The starting design is an 81-residue minibinder that lays two helices against a SnoaL-like domain-containing protein, mostly along the target's loops.

Target sequence: MKSNEEIVREAYRLAEGDVLDGPGFRALFTENGTFNDVPNGLTFRGDQIPQALTGFAGVFPDVHRELLDVHALGDVVAVELRIQGTHLGGFPTPAGEIPPTGNRIDVPTADLWHLRDGKIERFDCYNAANVLLAQIGAAPDFDSAIAAAAGA

Starting binder sequence: MEDLNPTEEERRYVKLYERVLELARKVLKNEKDPKQVEKYLERAGEIADRVLKKFARKFPDEKGKKIRERLREAWEEVKKS

Structure prediction before any mutation:
Amino acid sequence: MKSNEEIVREAYRLAEGDVLDGPGFRALFTENGTFNDVPNGLTFRGDQIPQALTGFAGVFPDVHRELLDVHALGDVVAVELRIQGTHLGGFPTPAGEIPPTGNRIDVPTADLWHLRDGKIERFDCYNAANVLLAQIGAAPDFDSAIAAAAGA
Amino acid sequence: MEDLNPTEEERRYVKLYERVLELARKVLKNEKDPKQVEKYLERAGEIADRVLKKFARKFPDEKGKKIRERLREAWEEVKKS
């Protein structure tokens, strides 16, 4: 019988760019389980869960998750990690795709995995989205925003 | 590639390599700045090389060699396009 920590470590292994086992990843979740991209306000359910993996790997095909600390606290597993990869695919935004830059990403991330009866009921990913955007050349333009406010 | 009958584990590396090839084809088709194309192909090539090196360590047999040769040929075809 796998511990909650073993289940979560398996989830990370399945999500690696050189593994990318969407069906295996989905199978670790409960029927109604959620995968939440918290900074971006996105929730994935059912078949969307493996699609979130393949979508991200379509942007960063060499995606790797370097686990720094893993803490199993009853039904919660808390993980501190770095999401790493190379920006080779178009990065989707509501305004369109940011063209691939070839830049490396190395994104500080905290994940909370909530398990029930040996399955993932909720996975909350607190990735540092602003760091990722800066790493691919899409940081907010603070100078323009300040100038616009002053001229308003 | 299917004529080489890759195992499921071999196919995972082949799929990753093919994703890199597909992304490179899109850049060659869509990007107009030659400097950006060159930079992108250098970076994509580095990833492609790393994939083949990992593959070679895991599958050093004659079938693995043939798979790597086929993948290198595909990368060269992309660069010519």

On helix 1, binder residues Leu16, Val20 and Leu23 gather around the target's Pro61. On helix 2, Tyr40 and Ile47 rest against target Leu88, while Arg50 and Lys54 form salt bridges with target Asp62 and Asp18, respectively. All structures and binding effects described here are predicted by computation, not measured in a laboratory. Each candidate adds a mutation to the current lead, meaning the best design so far, and is compared with it.

We begin with L23N, on helix 1, where the leucine lies against target Pro61, Leu88 and Gly89. If the binder is given this mutation, it is predicted to bind the target worse. No reliable bound arrangement emerges, so there are no new contacts to read. Asparagine is close to leucine in size, but its amide needs hydrogen-bond partners, which this largely nonpolar patch probably supplies poorly. The starting design remains the current lead.

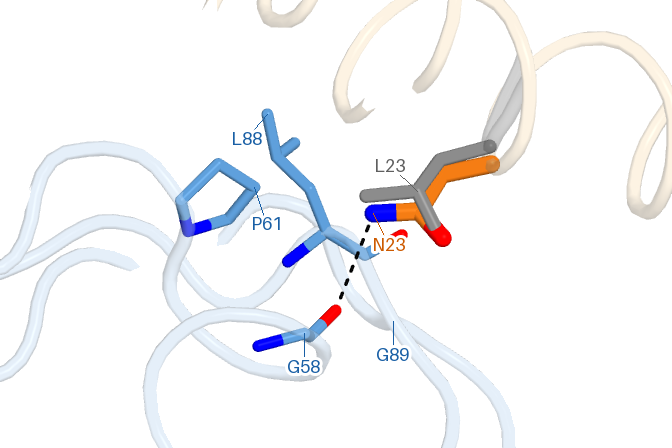
Binder mutation L23N, with the old side chain in gray, the new one in orange, and target Gly58, Pro61, Leu88 and Gly89 in blue. These views use one predicted model apiece and draw its polar contacts as dashes; the description keeps to bonds found in a majority of the models.

L16I swaps a helix 1 leucine, which touches target Asp18 and Pro61, for its isomer. The prediction classifies this mutant as strongly affinity-reducing, and its position on the target is uncertain. Both residues are hydrophobic, so shape is the likely issue: isoleucine branches right beside the backbone and may not fit the same space. Leu16 stays.

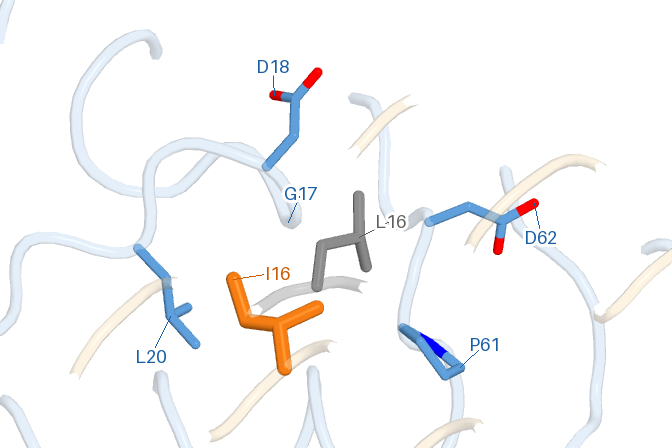
Binder mutation L16I beside target Gly17, Asp18, Leu20, Pro61 and Asp62.

R12G removes a helix 1 side chain that leans on target Val19 and sits near the like-charged target Arg13. This variant's predicted affinity for the target increases. Gly12 only grazes target Gly17, Asp18 and Val19, but binder Leu16 now reaches target Gly17, and binder Arg19 hydrogen-bonds to the backbone of target Pro61. Shedding bulk and charge repulsion plausibly lets the helix settle closer, outweighing glycine's usual cost to helix stability. The candidate becomes the current lead.

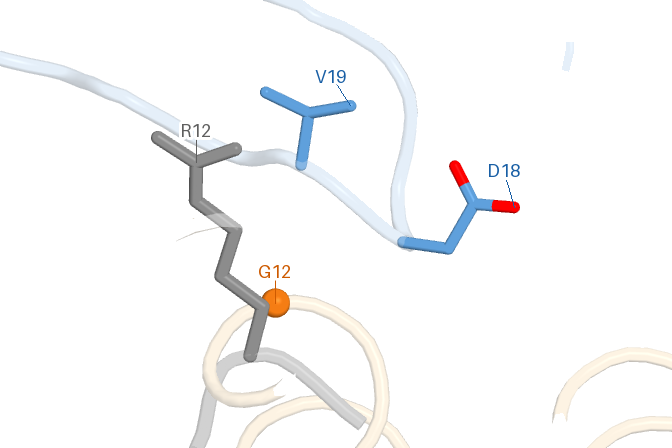
Binder mutation R12G with target Asp18 and Val19.

Consider V20R, at a helix 1 valine nestled against target Pro61 and Leu88. Given this mutation, the binder is expected to bind far worse. The candidate cannot be placed on the target with confidence. A reasonable inference is that a compact, nonpolar site has neither room for arginine nor a partner for its charge. We keep the valine.

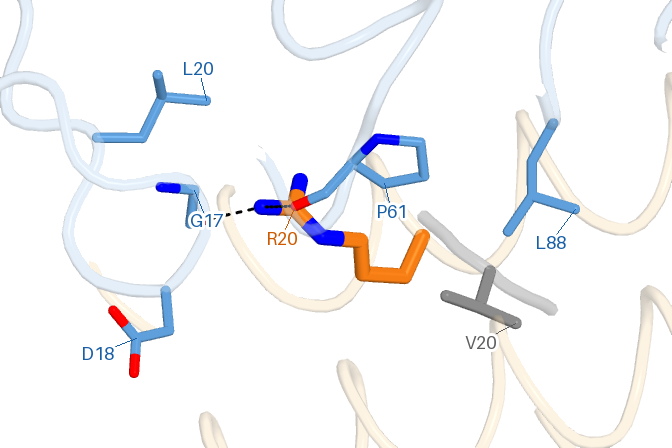
Binder mutation V20R among target Gly17, Asp18, Leu20, Pro61 and Leu88.

Y13K puts a positive charge on helix 1, where the tyrosine rests against target Asp18. Its computed classification is roughly affinity-neutral. Lys13 forms a salt bridge with that aspartate, while binder Arg43 loses a hydrogen bond to the backbone of target Gly102. The changes may offset each other, and salt bridges often add little where water competes for the charges. The current lead retains Tyr13.

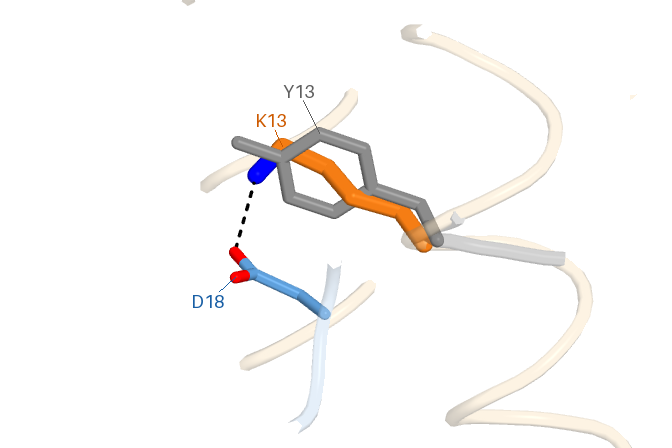
Binder mutation Y13K next to target Asp18.

L23F places an aromatic ring where the binder's leucine meets target Pro61, Leu88 and Gly89. The variant's modelled affinity decreases sharply. Phe23 contacts target Leu88 and Pro100, and binder Tyr40 picks up target Thr101. However, binder Val20 parts from target Pro61 and Leu88, and Tyr40 loses its hydrogen bond to the target's Leu88 backbone. The larger ring seems to lever its neighbors out of position. The mutation is set aside.

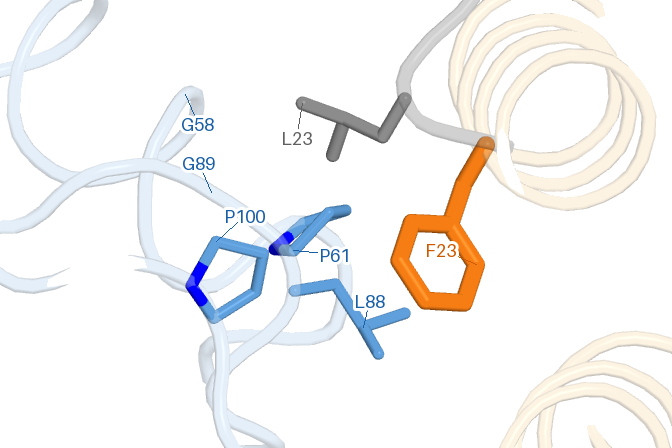
Binder mutation L23F with target Gly58, Pro61, Leu88, Gly89 and Pro100.

On helix 2, I47R replaces an isoleucine that touches target Asp62, Thr86 and Leu88 in the starting complex. With arginine here, the binder is predicted to bind far worse, and no dependable complex is found. One might picture a salt bridge to target Asp62, but an opposite charge helps only if the side chain fits, and arginine is probably too long for this spot. The current lead is unchanged.

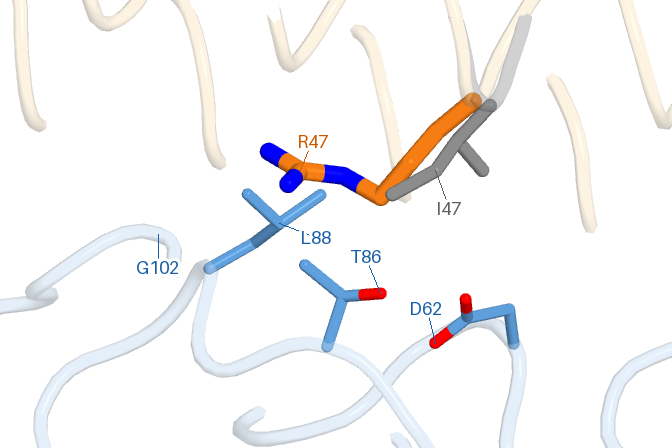
The I47R variant laid onto the earlier design's pose, with target Asp62, Thr86, Leu88 and Gly102.

R19Q alters a helix 1 arginine that, in the current lead, hydrogen-bonds to the target backbone at Gly17 and Pro61. By prediction, this mutant is strongly affinity-reducing. How it would sit on the target is unresolved. Glutamine can donate hydrogen bonds too, but it is shorter and uncharged, and likely cannot bridge the two target loops as arginine's broad guanidinium group does. Arg19 is retained.

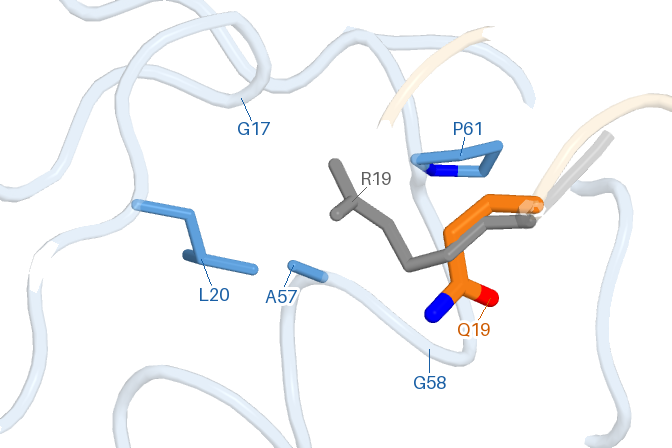
The R19Q variant superimposed on the earlier design's pose, with target Gly17, Leu20, Ala57, Gly58 and Pro61.

A44F enlarges a helix 2 alanine that only brushes target Leu88. The variant's computed affinity falls steeply, and no trustworthy placement results. A light contact need not mean there is a cavity to fill. The ring may collide with the target or disturb the packing between the binder's own helices. The alanine stays.

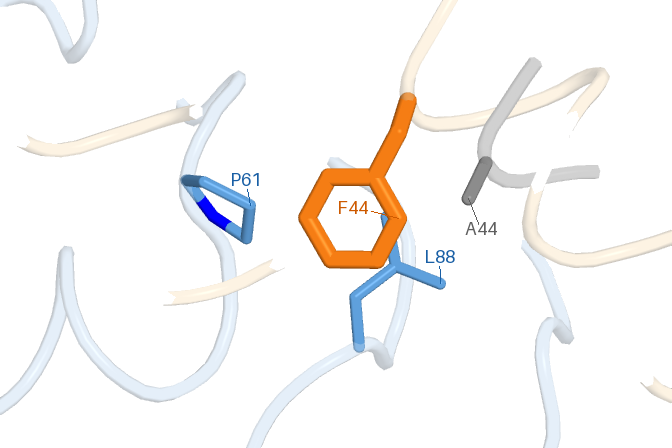
Binder mutation A44F near target Pro61 and Leu88.

K15R exchanges one positive residue for another on helix 1, where the lysine makes no lasting contact with the target. If the binder receives this mutation, it is expected to bind better. Arg15 donates a hydrogen bond to the backbone of target Val19. Since the charge is the same, the benefit probably comes from arginine's longer reach and its hydrogen-bonding geometry. The current lead now carries R12G and K15R.

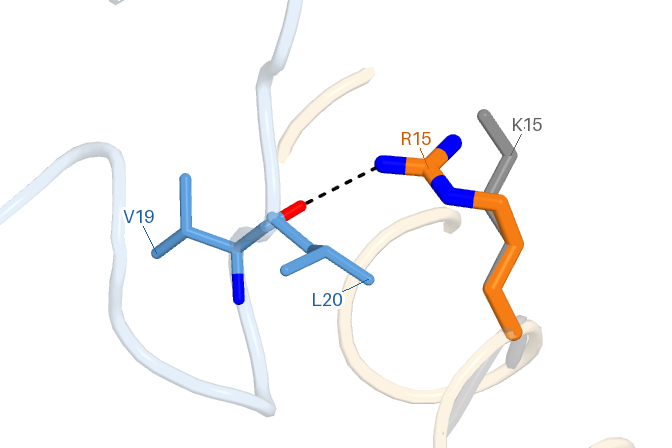
Binder mutation K15R alongside target Val19 and Leu20.

G12N restores a side chain where the binder's glycine skims target Gly17, Asp18 and Val19. The predicted classification is affinity-reducing, by a wide margin. Asn12 makes only faint contact with target Asp18 and Val19. Binder Lys39 gains a hydrogen bond to target Asn103, but binder Arg15 and Arg19 lose theirs to target Val19 and Pro61, and binder Leu16 leaves target Gly17. Neutral asparagine and charged arginine both trail glycine, which suggests that bulk here holds the helix away from the loop. Gly12 is kept.

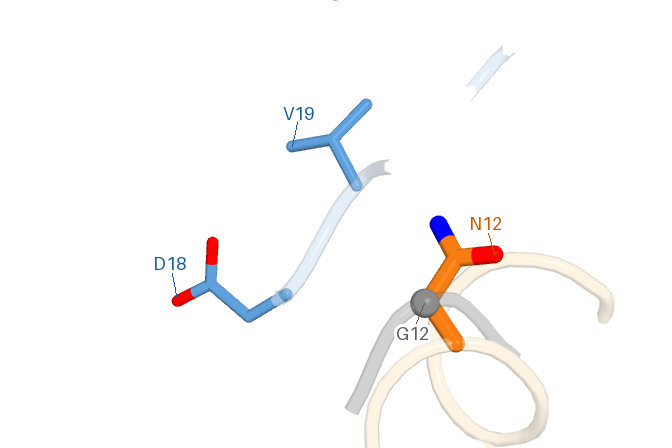
Binder mutation G12N with target Asp18 and Val19.

L16E introduces an acid where the binder's leucine now lies against target Gly17, Asp18 and Pro61. Predicted affinity for the target decreases greatly, and the bound geometry is left in doubt. Glutamate would give up nonpolar packing and bring a negative charge near target Asp18, and either could account for the result. The mutation is not carried forward.

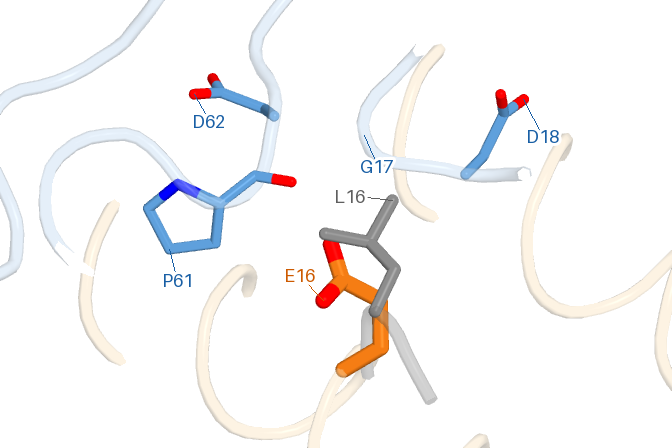
Binder mutation L16E beside target Gly17, Asp18, Pro61 and Asp62.

Y40F removes the hydroxyl from a helix 2 tyrosine that contacts target Leu88 and Pro100 and hydrogen-bonds to the Leu88 backbone. Given this mutation, the binder is predicted to bind about as well as before. Phe40 keeps the ring contacts without the hydrogen bond. The ring therefore appears to do most of the work, perhaps because the hydroxyl merely trades a bond to water for one to the target. The current lead keeps Tyr40.

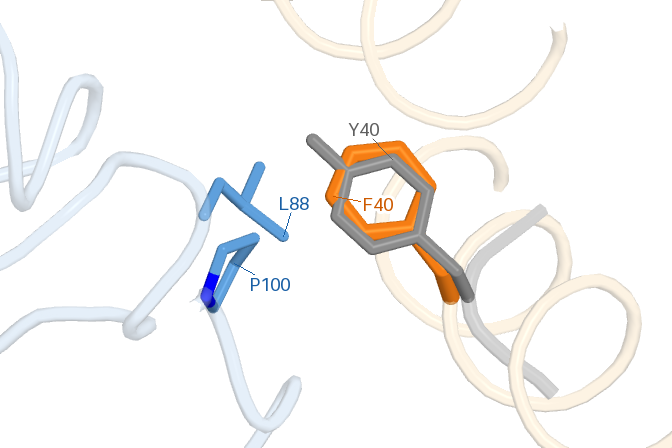
Binder mutation Y40F with target Leu88 and Pro100.

L16F offers a larger hydrophobic residue in place of the leucine touching target Gly17, Asp18 and Pro61. Computation classes this mutant as strongly affinity-reducing. Phe16 keeps those partners and adds target Asp62, while binder Val27 reaches target Pro100 and binder Lys39 bonds to target Asn103. Against that, binder Tyr13 loses target Asp18, and binder Arg15 and Arg19 lose their backbone hydrogen bonds to target Val19 and Pro61. The ring likely displaces interactions worth more than those it creates. Leucine remains.

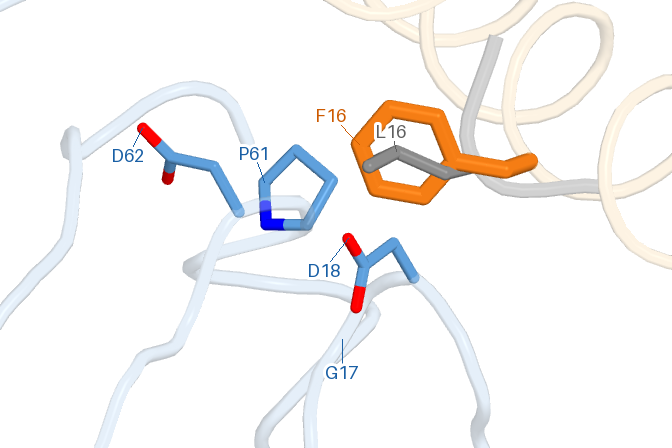
Binder mutation L16F among target Gly17, Asp18, Pro61 and Asp62.

I47V trims one carbon from the helix 2 isoleucine, which in the current lead touches target Asp62 and Thr86. The variant's predicted affinity increases greatly. Val47 holds those contacts and also meets target Leu88, as does binder Ala44. The smaller side chain plausibly allows helix 2 to seat more snugly, a reading consistent with arginine's poor showing here. This candidate becomes the current lead.

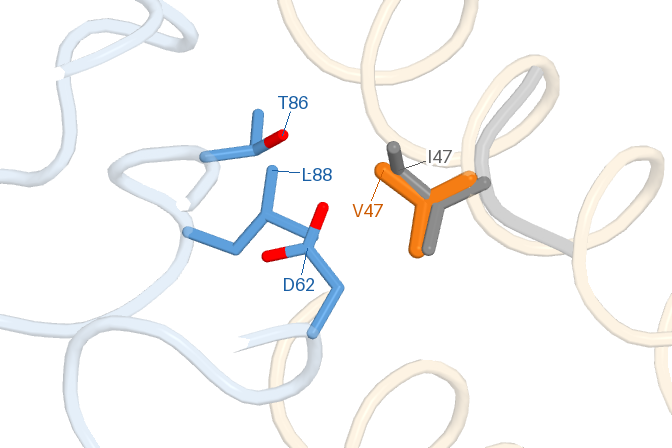
Binder mutation I47V with target Asp62, Thr86 and Leu88.

V20F puts a ring where the helix 1 valine sits against target Pro61 and Leu88. If the binder takes this mutation, it is expected to bind far worse. Phe20 loses target Pro61 and scarcely reaches target Leu88, and binder Ala44 also loses its packing against that leucine. As with arginine at this position, excess size is the likely problem, even when the side chain is nonpolar. Val20 stays.

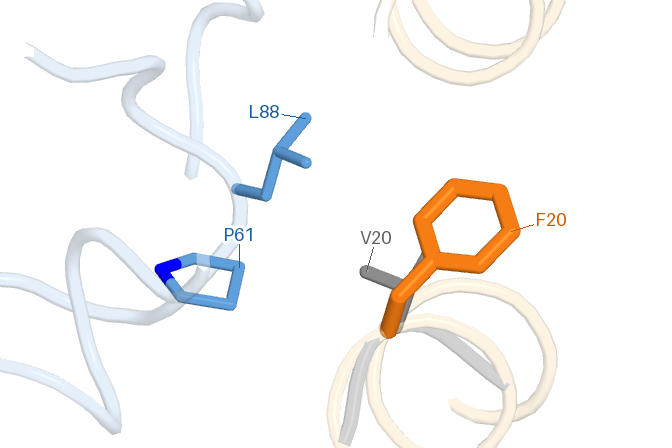
Binder mutation V20F near target Pro61 and Leu88.

The best design overall combines R12G, K15R and I47V. It is predicted to bind far better than the starting design, and its interface is modelled with confidence.

Final binder sequence: MEDLNPTEEERGYVRLYERVLELARKVLKNEKDPKQVEKYLERAGEVADRVLKKFARKFPDEKGKKIRERLREAWEEVKKS

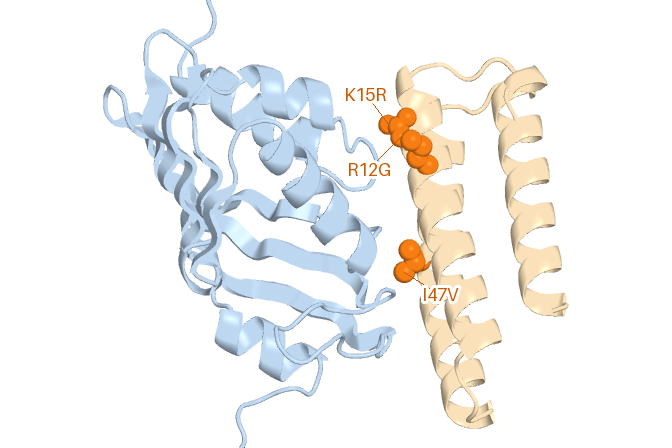
The whole final complex, with the target in pale blue, the binder in pale orange, and the side chains that differ from the start as orange spheres.

Against this target, the predictions favor a closely fitted nonpolar center over target Pro61 and Leu88. The binder supplies it with leucines at 16 and 23, valines at 20 and 47, and alanine at 44. An aromatic ring at binder position 40 covers target Leu88 and Pro100, with tyrosine and phenylalanine serving about equally.

Around that center, the predictions favor long hydrogen-bond donors that reach the target's loop backbone: binder Arg15 to target Val19, and binder Arg19 to target Gly17 and Pro61. Glycine at binder position 12 appears to leave room for this approach, while position 13 accepts tyrosine or lysine. Binder Arg50 and Lys54 keep their salt bridges to target Asp62 and Asp18, although no candidate tests their worth.

The changes to avoid in the binder, by these predictions, are polar or charged residues in the nonpolar center, a shorter, neutral donor at 19, branching beside the backbone at 16, and extra bulk at 12, 16, 20, 23, 44 or 47. This surface seems to reward side chains just large enough to touch it while letting their neighbors stay in place.